A glutamate on one helix marks this binding site, and the backbone of the starting nanobody's CDR2 loop gathers around it. The target is a possible ArsR-family transcriptional regulator from Bacillus, perhaps represented here by just one domain. All structures and binding effects below are computed, and however reasonable they look, none has been measured.

Target sequence: MNISKVDLLLRSDLRVHILSYLLDGKAYPASELAHVAKIKPKTATYHLSKMQEEGILSIEKHGKHSYYRIFNSEISKILESFLVASPQEKIKPLLQSYLKN

Starting nanobody: QVQLVESGGGLVQAGGSLKVSCAASGRSLSEYNMAWFRQAPGKEREFVSGIGIYGATVYADSVKGRFTISRDNTKNTVSLQMDSLKPEDTAVYYCAALEHEVYRMRDPDYYDYWGQGTQVTVSS

Backbone model:
Amino acid sequence: MNISKVDLLLRSDLRVHILSYLLDGKAYPASELAHVAKIKPKTATYHLSKMQEEGILSIEKHGKHSYYRIFNSEISKILESFLVASPQEKIKPLLQSYLKN
Amino acid sequence: QVQLVESGGGLVQAGGSLKVSCAASGRSLSEYNMAWFRQAPGKEREFVSGIGIYGATVYADSVKGRFTISRDNTKNTVSLQMDSLKPEDTAVYYCAALEHEVYRMRDPDYYDYWGQGTQVTVSS
């Protein structure tokens, strides 16, 4: 995963929210990630499926429910580095959205 | 619940070095973004350095190149090596833990867990 793809990935406020939550290394269902990002479950599932197709996330089945995790620790390290490097410019719209809600 | 205890503060001459450490109990630090903040008398608490779960490090401009943050998940500690110390580094140094939102690492208002602090005094 190269730098330009990571920067484009992280321009989406919804993806920043979801990916930051997944950095603890645990797997979560789409419903919890939707709640964390304050979006509808269908919107969360769309973004999670896209990130899984892009190789960012992996999927685990727990019965009939799908759980999502960051694919591996190498990707987690890359995402973490970008999220800490310029957080104010990348997170300002996200922060203002939180304050409105 | 995680409990954080800082140690290693003291009095040191300008140009000297000091290492402060933060030990955690109750839960593993492997799940937390960790940071050091400092507060001098009459000033607001300010970010010094942070380290993510996967080892990404951040430094305030005023300490970059002089301070080194590290974590040791097997000892459940985070440490701050402080070299080339200046009188303006004099402050109470606080260890803090942030769950999840790594992009908020510099903002003290988002930290859930704090130590009681350790005094670092740098004399001229």

Numbering runs sequentially along each chain, with no antibody scheme. The glutamate is target E80, which hydrogen-bonds to the backbone of binder I53, Y54, G55 and A56. Binder Y54 also lies against target L23, S76, K77 and E80, and binder V58 against target V84. In CDR3, H100 meets target Y21, V102 covers the hydrophobic patch of L23, L83 and V84, Y103 rests on V16 and S20, and R106 hydrogen-bonds to the V84 backbone. In CDR1, E31 forms a salt bridge with target K26.

Every mutation is in the nanobody, and each mutant is compared with the working design, the best one so far.

Y103→K/R104→Q, in CDR3, is predicted to weaken binding. The tyrosine lies across target V16 and S20, whereas the lysine keeps only V16. Position 104 has no steady target contact with either side chain. Reduced coverage of the helix at 103 is a plausible cause, though the mutations are not tested separately.

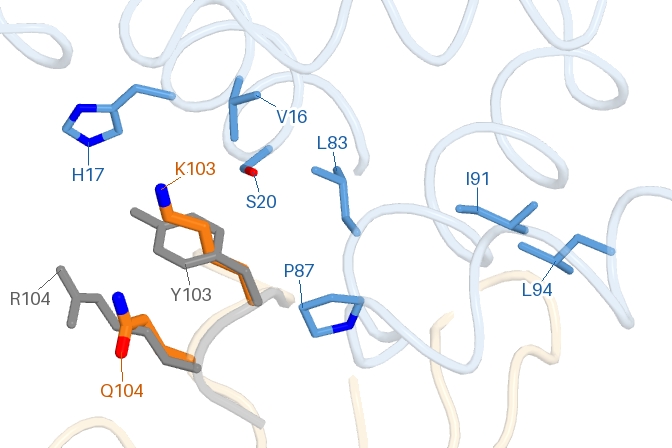
Y103→K/R104→Q near target V16, H17 and S20, with old side chains in gray, new ones in orange and target residues in blue. Here and below, any dashes link polar atoms that lie close in one sampled model; the text goes by what most predictions agree on, which may be fewer bonds.

M105→K is expected to reduce affinity sharply. The CDR3 methionine only grazes target V84, yet with lysine there the complex has no reliable pose. So light a contact does not explain the loss. Perhaps the methionine supports the loop's shape, or a charge is poorly tolerated beside the hydrophobic patch.

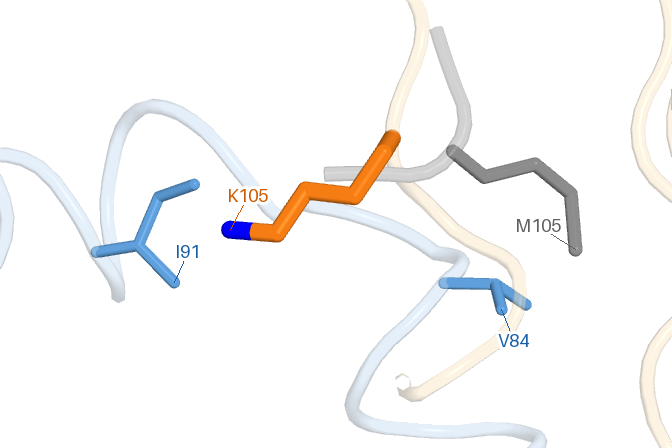
M105→K laid onto the earlier design's pose, with target V84 and I91.

With V58→T in CDR2, predicted binding is essentially unchanged. Threonine has much the same shape as valine, so it still rests on target V84, and it adds a hydrogen bond to E89. Binder A56 and M105 gain packing against target S81 and V84, respectively, but R106 loses its bond to the V84 backbone. Gains and losses appear to cancel, and valine stays.

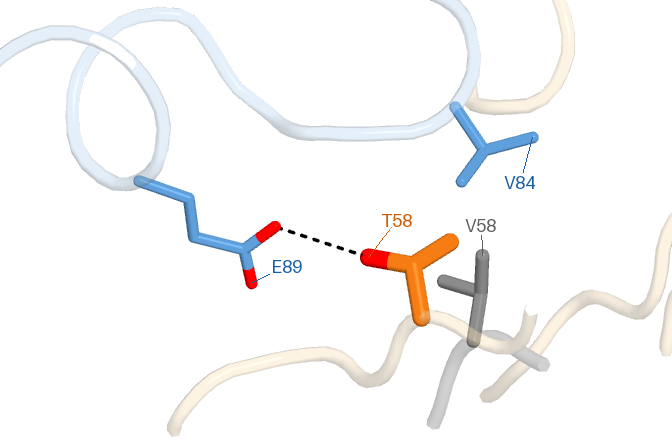
V58→T with target V84 and E89.

I53→R outperforms the starting design in silico. The CDR2 isoleucine contributes only a backbone hydrogen bond to target E80. Arginine preserves that bond and extends to lie against L23 and D24. Its long, positively charged side chain probably suits this boundary between a leucine and an acidic residue, although no salt bridge is modelled. R53 enters the working design.

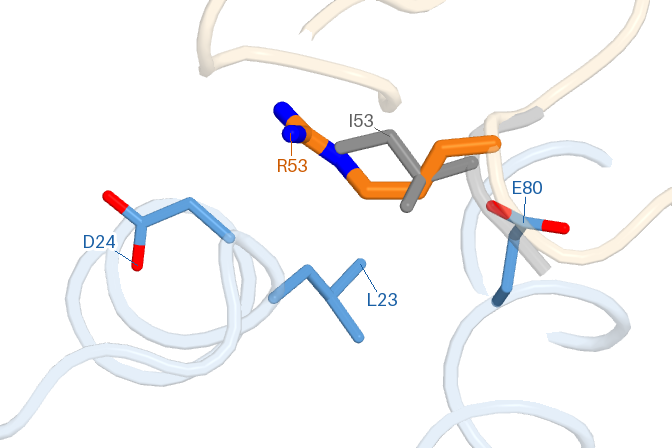
I53→R with target L23, D24 and E80.

H100→T/E101→Q/V102→I is computed to be unfavorable. In CDR3, the shorter T100 keeps target Y21 but gives up the histidine's contact with D24, while Q101, like the glutamate, only skims S20. I102 gains a backbone hydrogen bond to S20 and packs against E80, L83 and V84, but leaves L23. Binder Y103 also loses its packing on target H17. The new contacts evidently do not repay the losses, which cannot be assigned to any one mutation.

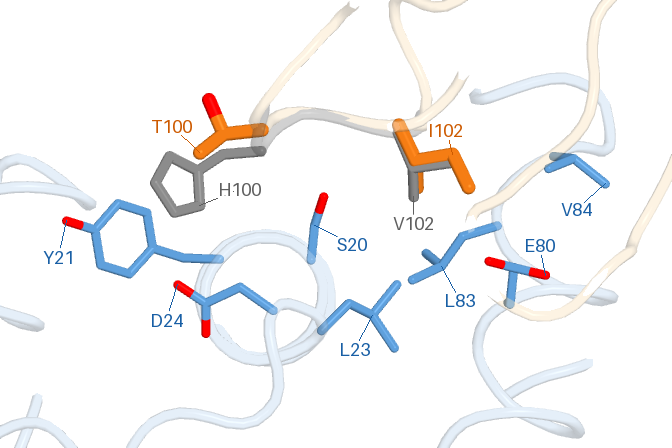
V102→I and H100→T with target S20, Y21, L23, D24, E80, L83 and V84.

Predicted binding is far weaker with G55→K/R106→S, and no dependable pose emerges. In the working design, G55 in CDR2 bonds to target E80 through its backbone, and R106 in CDR3 bonds to the V84 backbone. A side chain at 55 could distort the turn around E80, and serine is probably too short to replace the arginine. Either could be responsible.

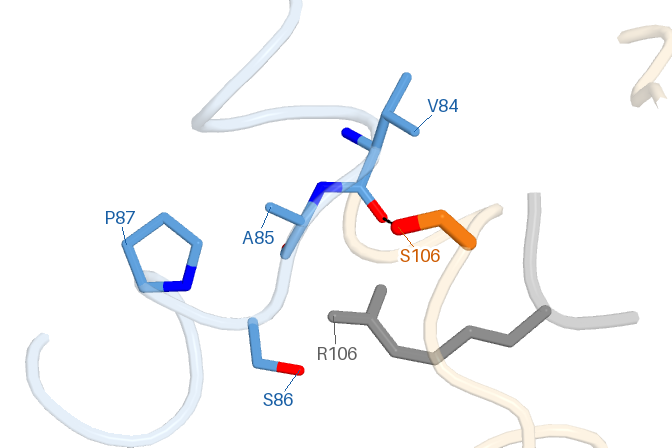
R106→S with target V84, A85, S86 and P87.

E101→G/Y103→E is expected to enhance affinity. E101 hardly reaches target S20, but the glycine forms a backbone hydrogen bond to it, as does neighboring V102. E103 retains the tyrosine's packing on V16 and H17 and its hydrogen bond to H17, and trades packing on S20 for a hydrogen bond. Binder R104 gains a bond to H17 too. Glycine may let CDR3 settle against the helix while glutamate engages its polar side chains. The pair is carried forward together.

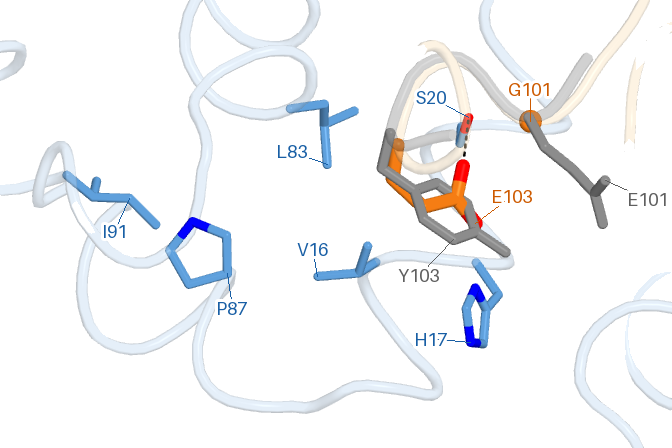
Y103→E/E101→G with target V16, H17, S20 and L83.

H100→K has little effect on predicted affinity. Like histidine, the lysine lies against target Y21 and bonds to its backbone, and it adds a salt bridge with D24 and a hydrogen bond to Y28. Meanwhile, binder R53 slips off L23 and G101 loses its bond to S20. Those losses may offset the new polar contacts, and the working design keeps histidine.

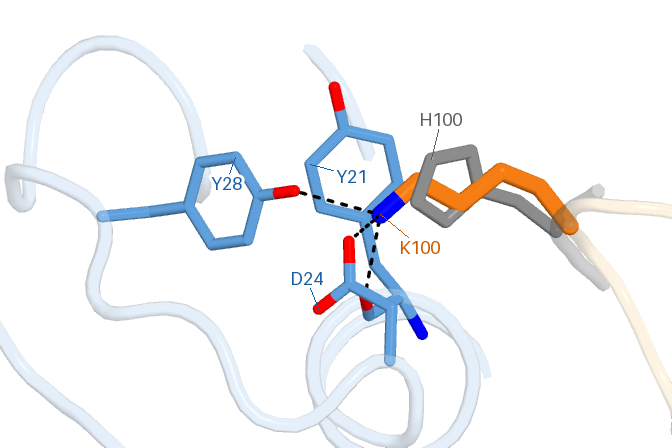
H100→K with target Y21, D24 and Y28.

N33→R/G52→L/R53→Q underperforms badly in silico, leaving no trustworthy pose. Binder N33 in CDR1 and G52 in CDR2 sit at the fringe of target E80, so much larger side chains could crowd the loop that holds it. Glutamine also removes the positive charge at 53, beside target D24. These explanations cannot be told apart here.

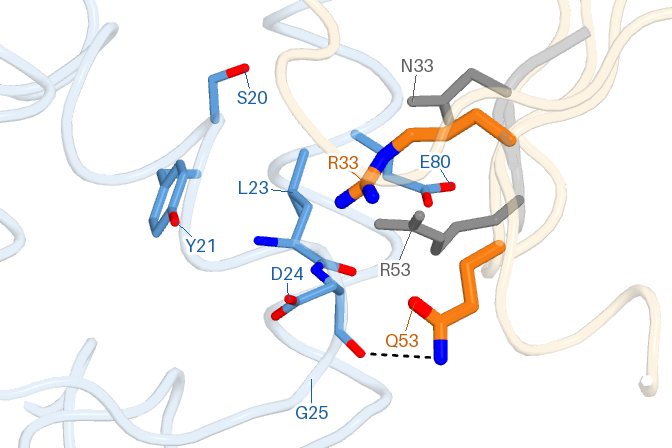
R53→Q and N33→R with target L23, D24 and E80.

V102→H/E103→Y is predicted to weaken binding greatly. The pose shifts, and H102 has no steady target contact where valine covered L23 and L83. Y103 leaves V16, H17 and S20 for L23, E80, L83 and V84, hydrogen-bonding to E80. Binder R53, H100 and G101 lose contacts with L23, Y21 and S20, respectively. Since tyrosine at 103 is compatible with the starting pose, the likelier trigger is a larger, polar histidine facing the hydrophobic patch.

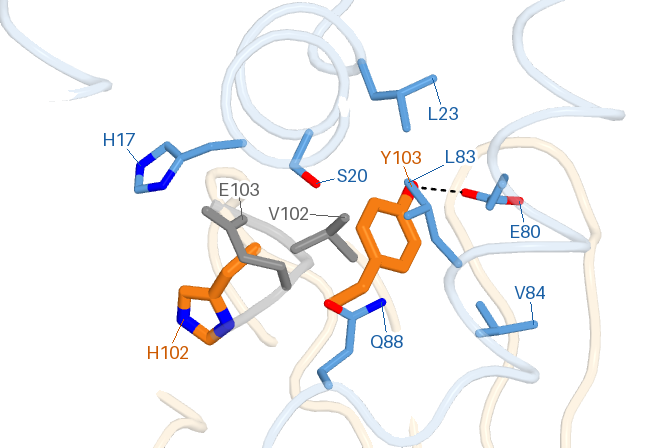
E103→Y/V102→H with target H17, S20, L23, E80, L83 and V84.

N33→T/G101→D is computed to be highly unfavorable. No pose can be assigned with confidence. N33 makes only glancing contact with target E80, whereas the G101 backbone bonds to S20. Aspartate could disturb that close approach and would put another negative charge near binder E103. The starting design accommodates glutamate at 101, so any such conflict probably depends on the rest of the loop.

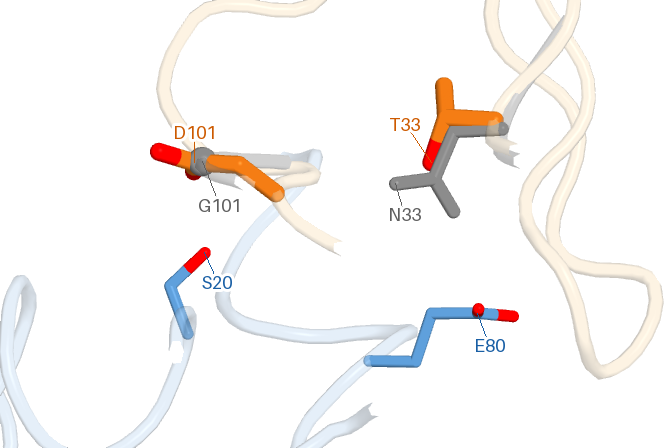
G101→D/N33→T laid onto the earlier design's pose, with target S20 and E80.

N33→T/E103→Q performs about as well as the working design in silico. T33 has no steady target contact. Q103 keeps target V16 and the hydrogen bond to S20 but lets go of H17, and the backbone bonds from binder G101 and V102 to S20 disappear. A negative charge at 103 thus seems dispensable. Tolerance of T33 here also points to G101→D as the main problem in the previous mutant. Neither mutation is adopted.

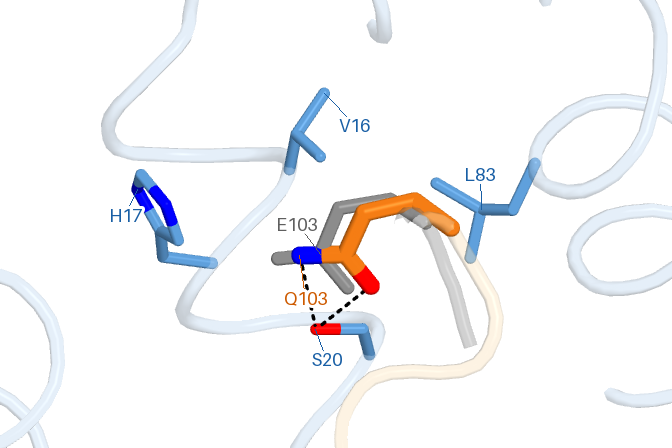
E103→Q with target V16, H17, S20 and L83.

Predicted binding is stronger with N33→H/A56→S/H100→K. In CDR2, S56 keeps the alanine's backbone bond and packing at target E80, and adds a side-chain hydrogen bond to E80, packing on S81 and a bond to the S81 backbone. K100 again holds Y21 while reaching D24 and Y28, and binder R53 again leaves L23. H33 just brushes L23 and E80. Because H100→K alone makes little difference, the serine hydroxyl is an appealing explanation, but it is not isolated. All three mutations join the working design.

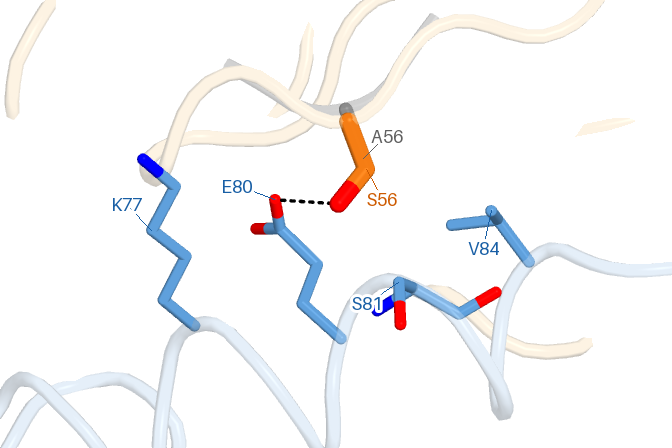
A56→S with target K77, E80, S81 and V84.

R104→P/R106→Q is expected to reduce affinity substantially. Proline loses the light contact R104 has with target H17, and Q106 only skirts V84 and S86, without the arginine's bond to the V84 backbone. The disruption spreads along CDR3: K100 loses its bond to the Y21 backbone, and E103 its packing on H17 and its bond to S20. Proline may force a different loop shape, with the lost arginine bond adding to the cost.

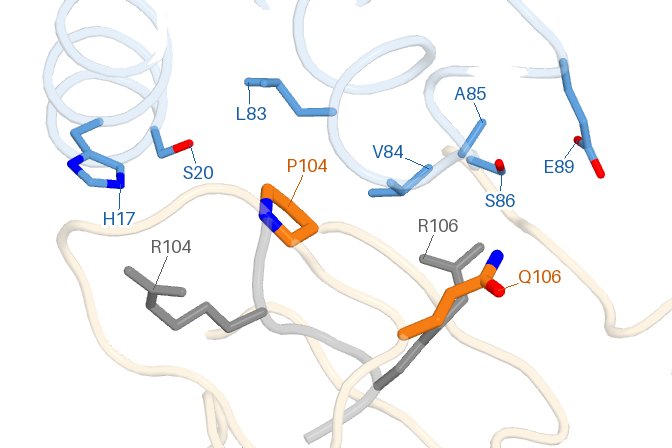
R106→Q/R104→P with target H17, S20, V84 and S86.

G52→H/G101→N/R106→E falls far short in silico, with no credible pose. It adds side chains to two binder glycines, which at this stage lightly touch target E80 and S20, and reverses the charge of the residue bonded to the V84 backbone. Glutamate cannot donate a hydrogen bond as arginine does. Crowding and the loss of that donor are both plausible causes.

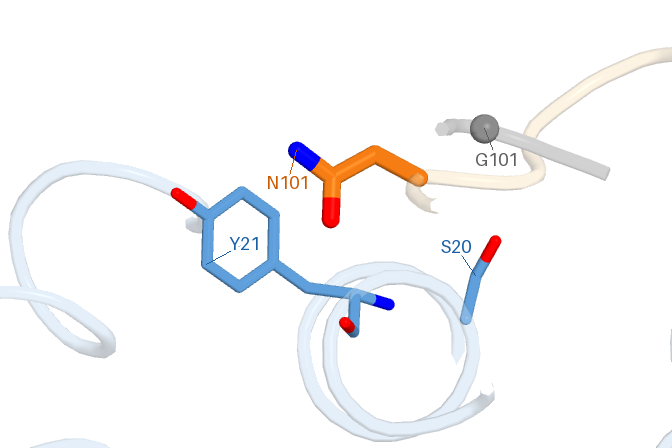
G101→N laid onto the earlier design's pose, with target S20 and Y21.

E103→D is predicted to weaken binding. Aspartate still hydrogen-bonds to target H17 and S20 and adds a backbone bond to S20, but its packing moves from V16 and H17 to V16 and S20. Binder V102 now rests on S20, losing its backbone bond there and its packing on V84, and K100 loses its bond to the Y21 backbone. With the charge unchanged, the inference is that the shorter side chain pulls CDR3 out of its preferred position.

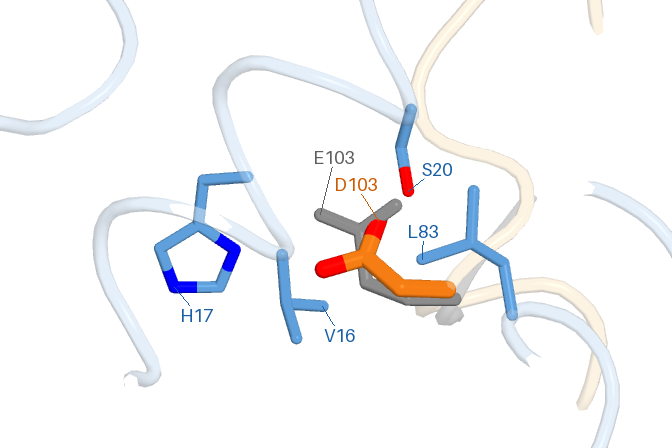
E103→D with target V16, H17, S20 and L83.

For Y54→P/S56→G, predicted binding is much weaker and the pose is uncertain. Y54 normally spans target L23, S76, K77 and E80, with hydrogen bonds to the L23 backbone and to E80. Proline has neither the aromatic ring nor a backbone NH to offer E80, and glycine removes the hydroxyl that engages E80 and S81. Together they probably dismantle the CDR2 grip.

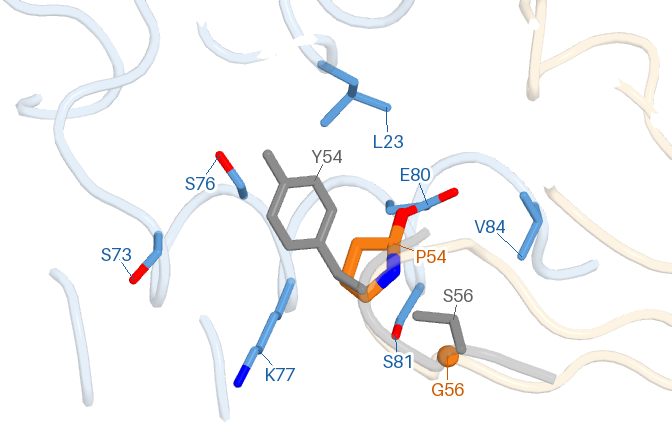
Y54→P/S56→G with target L23, S76, K77, E80 and S81.

G52→K/Y54→N/V58→I is also computed to be strongly unfavorable, again without a reliable pose. All three mutations lie in CDR2. Asparagine is unlikely to fill the tyrosine's place between target L23 and K77, lysine adds bulk near E80, and isoleucine enlarges the side chain against V84. The first two are the more drastic changes, but their shares are unknown.

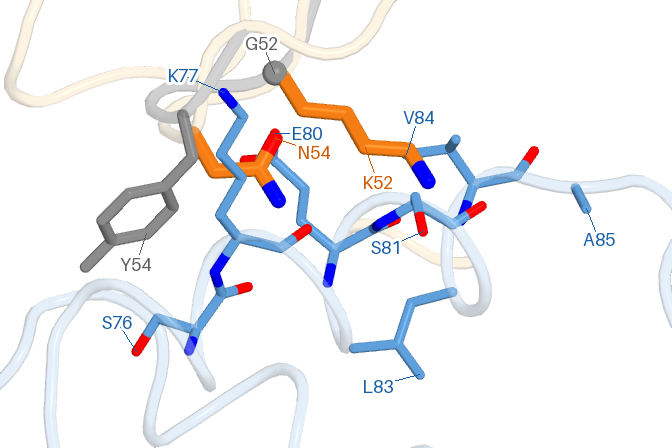
Y54→N and G52→K laid onto the earlier design's pose, with target S76, K77, E80 and V84.

R53→F underperforms the working design in silico. Phenylalanine keeps the backbone bond to target E80 and the packing on D24, and even regains L23, though binder V102 loses V84. Extra hydrophobic contact at 53 is therefore not enough. Arginine's advantage over both isoleucine and phenylalanine may lie in its positive charge near D24.

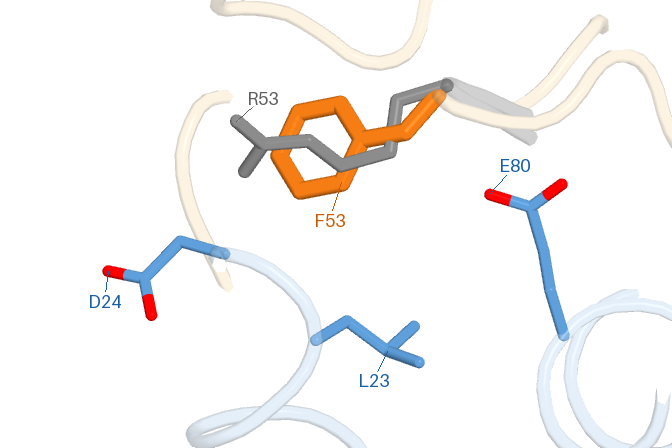
R53→F with target L23, D24 and E80.

The best design overall carries N33→H/I53→R/A56→S/H100→K/E101→G/Y103→E. Its predicted binding is much stronger than that of the starting nanobody, and its interface is modelled with confidence.

Final nanobody: QVQLVESGGGLVQAGGSLKVSCAASGRSLSEYHMAWFRQAPGKEREFVSGIGRYGSTVYADSVKGRFTISRDNTKNTVSLQMDSLKPEDTAVYYCAALEKGVERMRDPDYYDYWGQGTQVTVSS

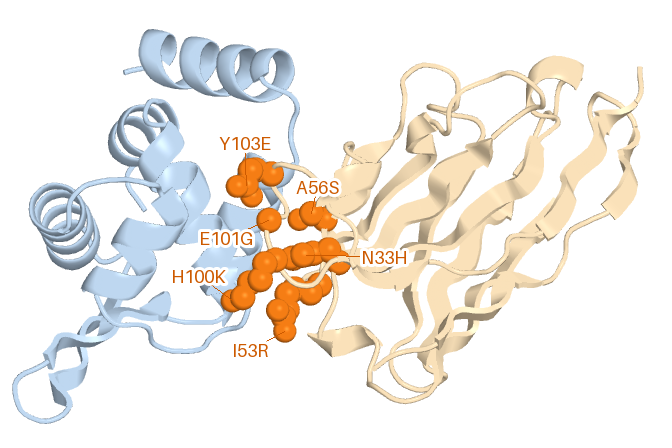
The whole final complex, with the target in pale blue, the binder in pale orange and side chains that differ from the start as orange spheres.

The predictions favor a binder whose CDR2 backbone, from 53 to 56, wraps target E80. In the best design, arginine at 53 lies beside target D24, tyrosine at 54 spans L23, S76 and K77, and serine at 56 bonds to E80 and S81, with glycines at 52 and 55. Of these side chains, only the arginine's benefit is shown by single mutations. Valine or threonine serves at 58, against target V84.

In CDR3, the predictions favor a compact hydrophobic residue at 102, valine, over target L23, L83 and V84, with methionine at 105 and an arginine at 106 bonded to the V84 backbone. Toward target V16, H17 and S20, they favor glycine at 101 paired with glutamate at 103, where glutamine appears comparable. Lysine and histidine both suit position 100, against target Y21 and D24.

The clearest things to avoid are lysine at 105, aspartate at 103 and phenylalanine in place of R53. Replacing G52, Y54, G55, G101 or R106, or introducing histidine at 102 or proline at 104, accompanies large predicted losses, though always alongside other mutations. New contacts help only conditionally: several mutants gain them while loosening others nearby, and predicted binding does not improve.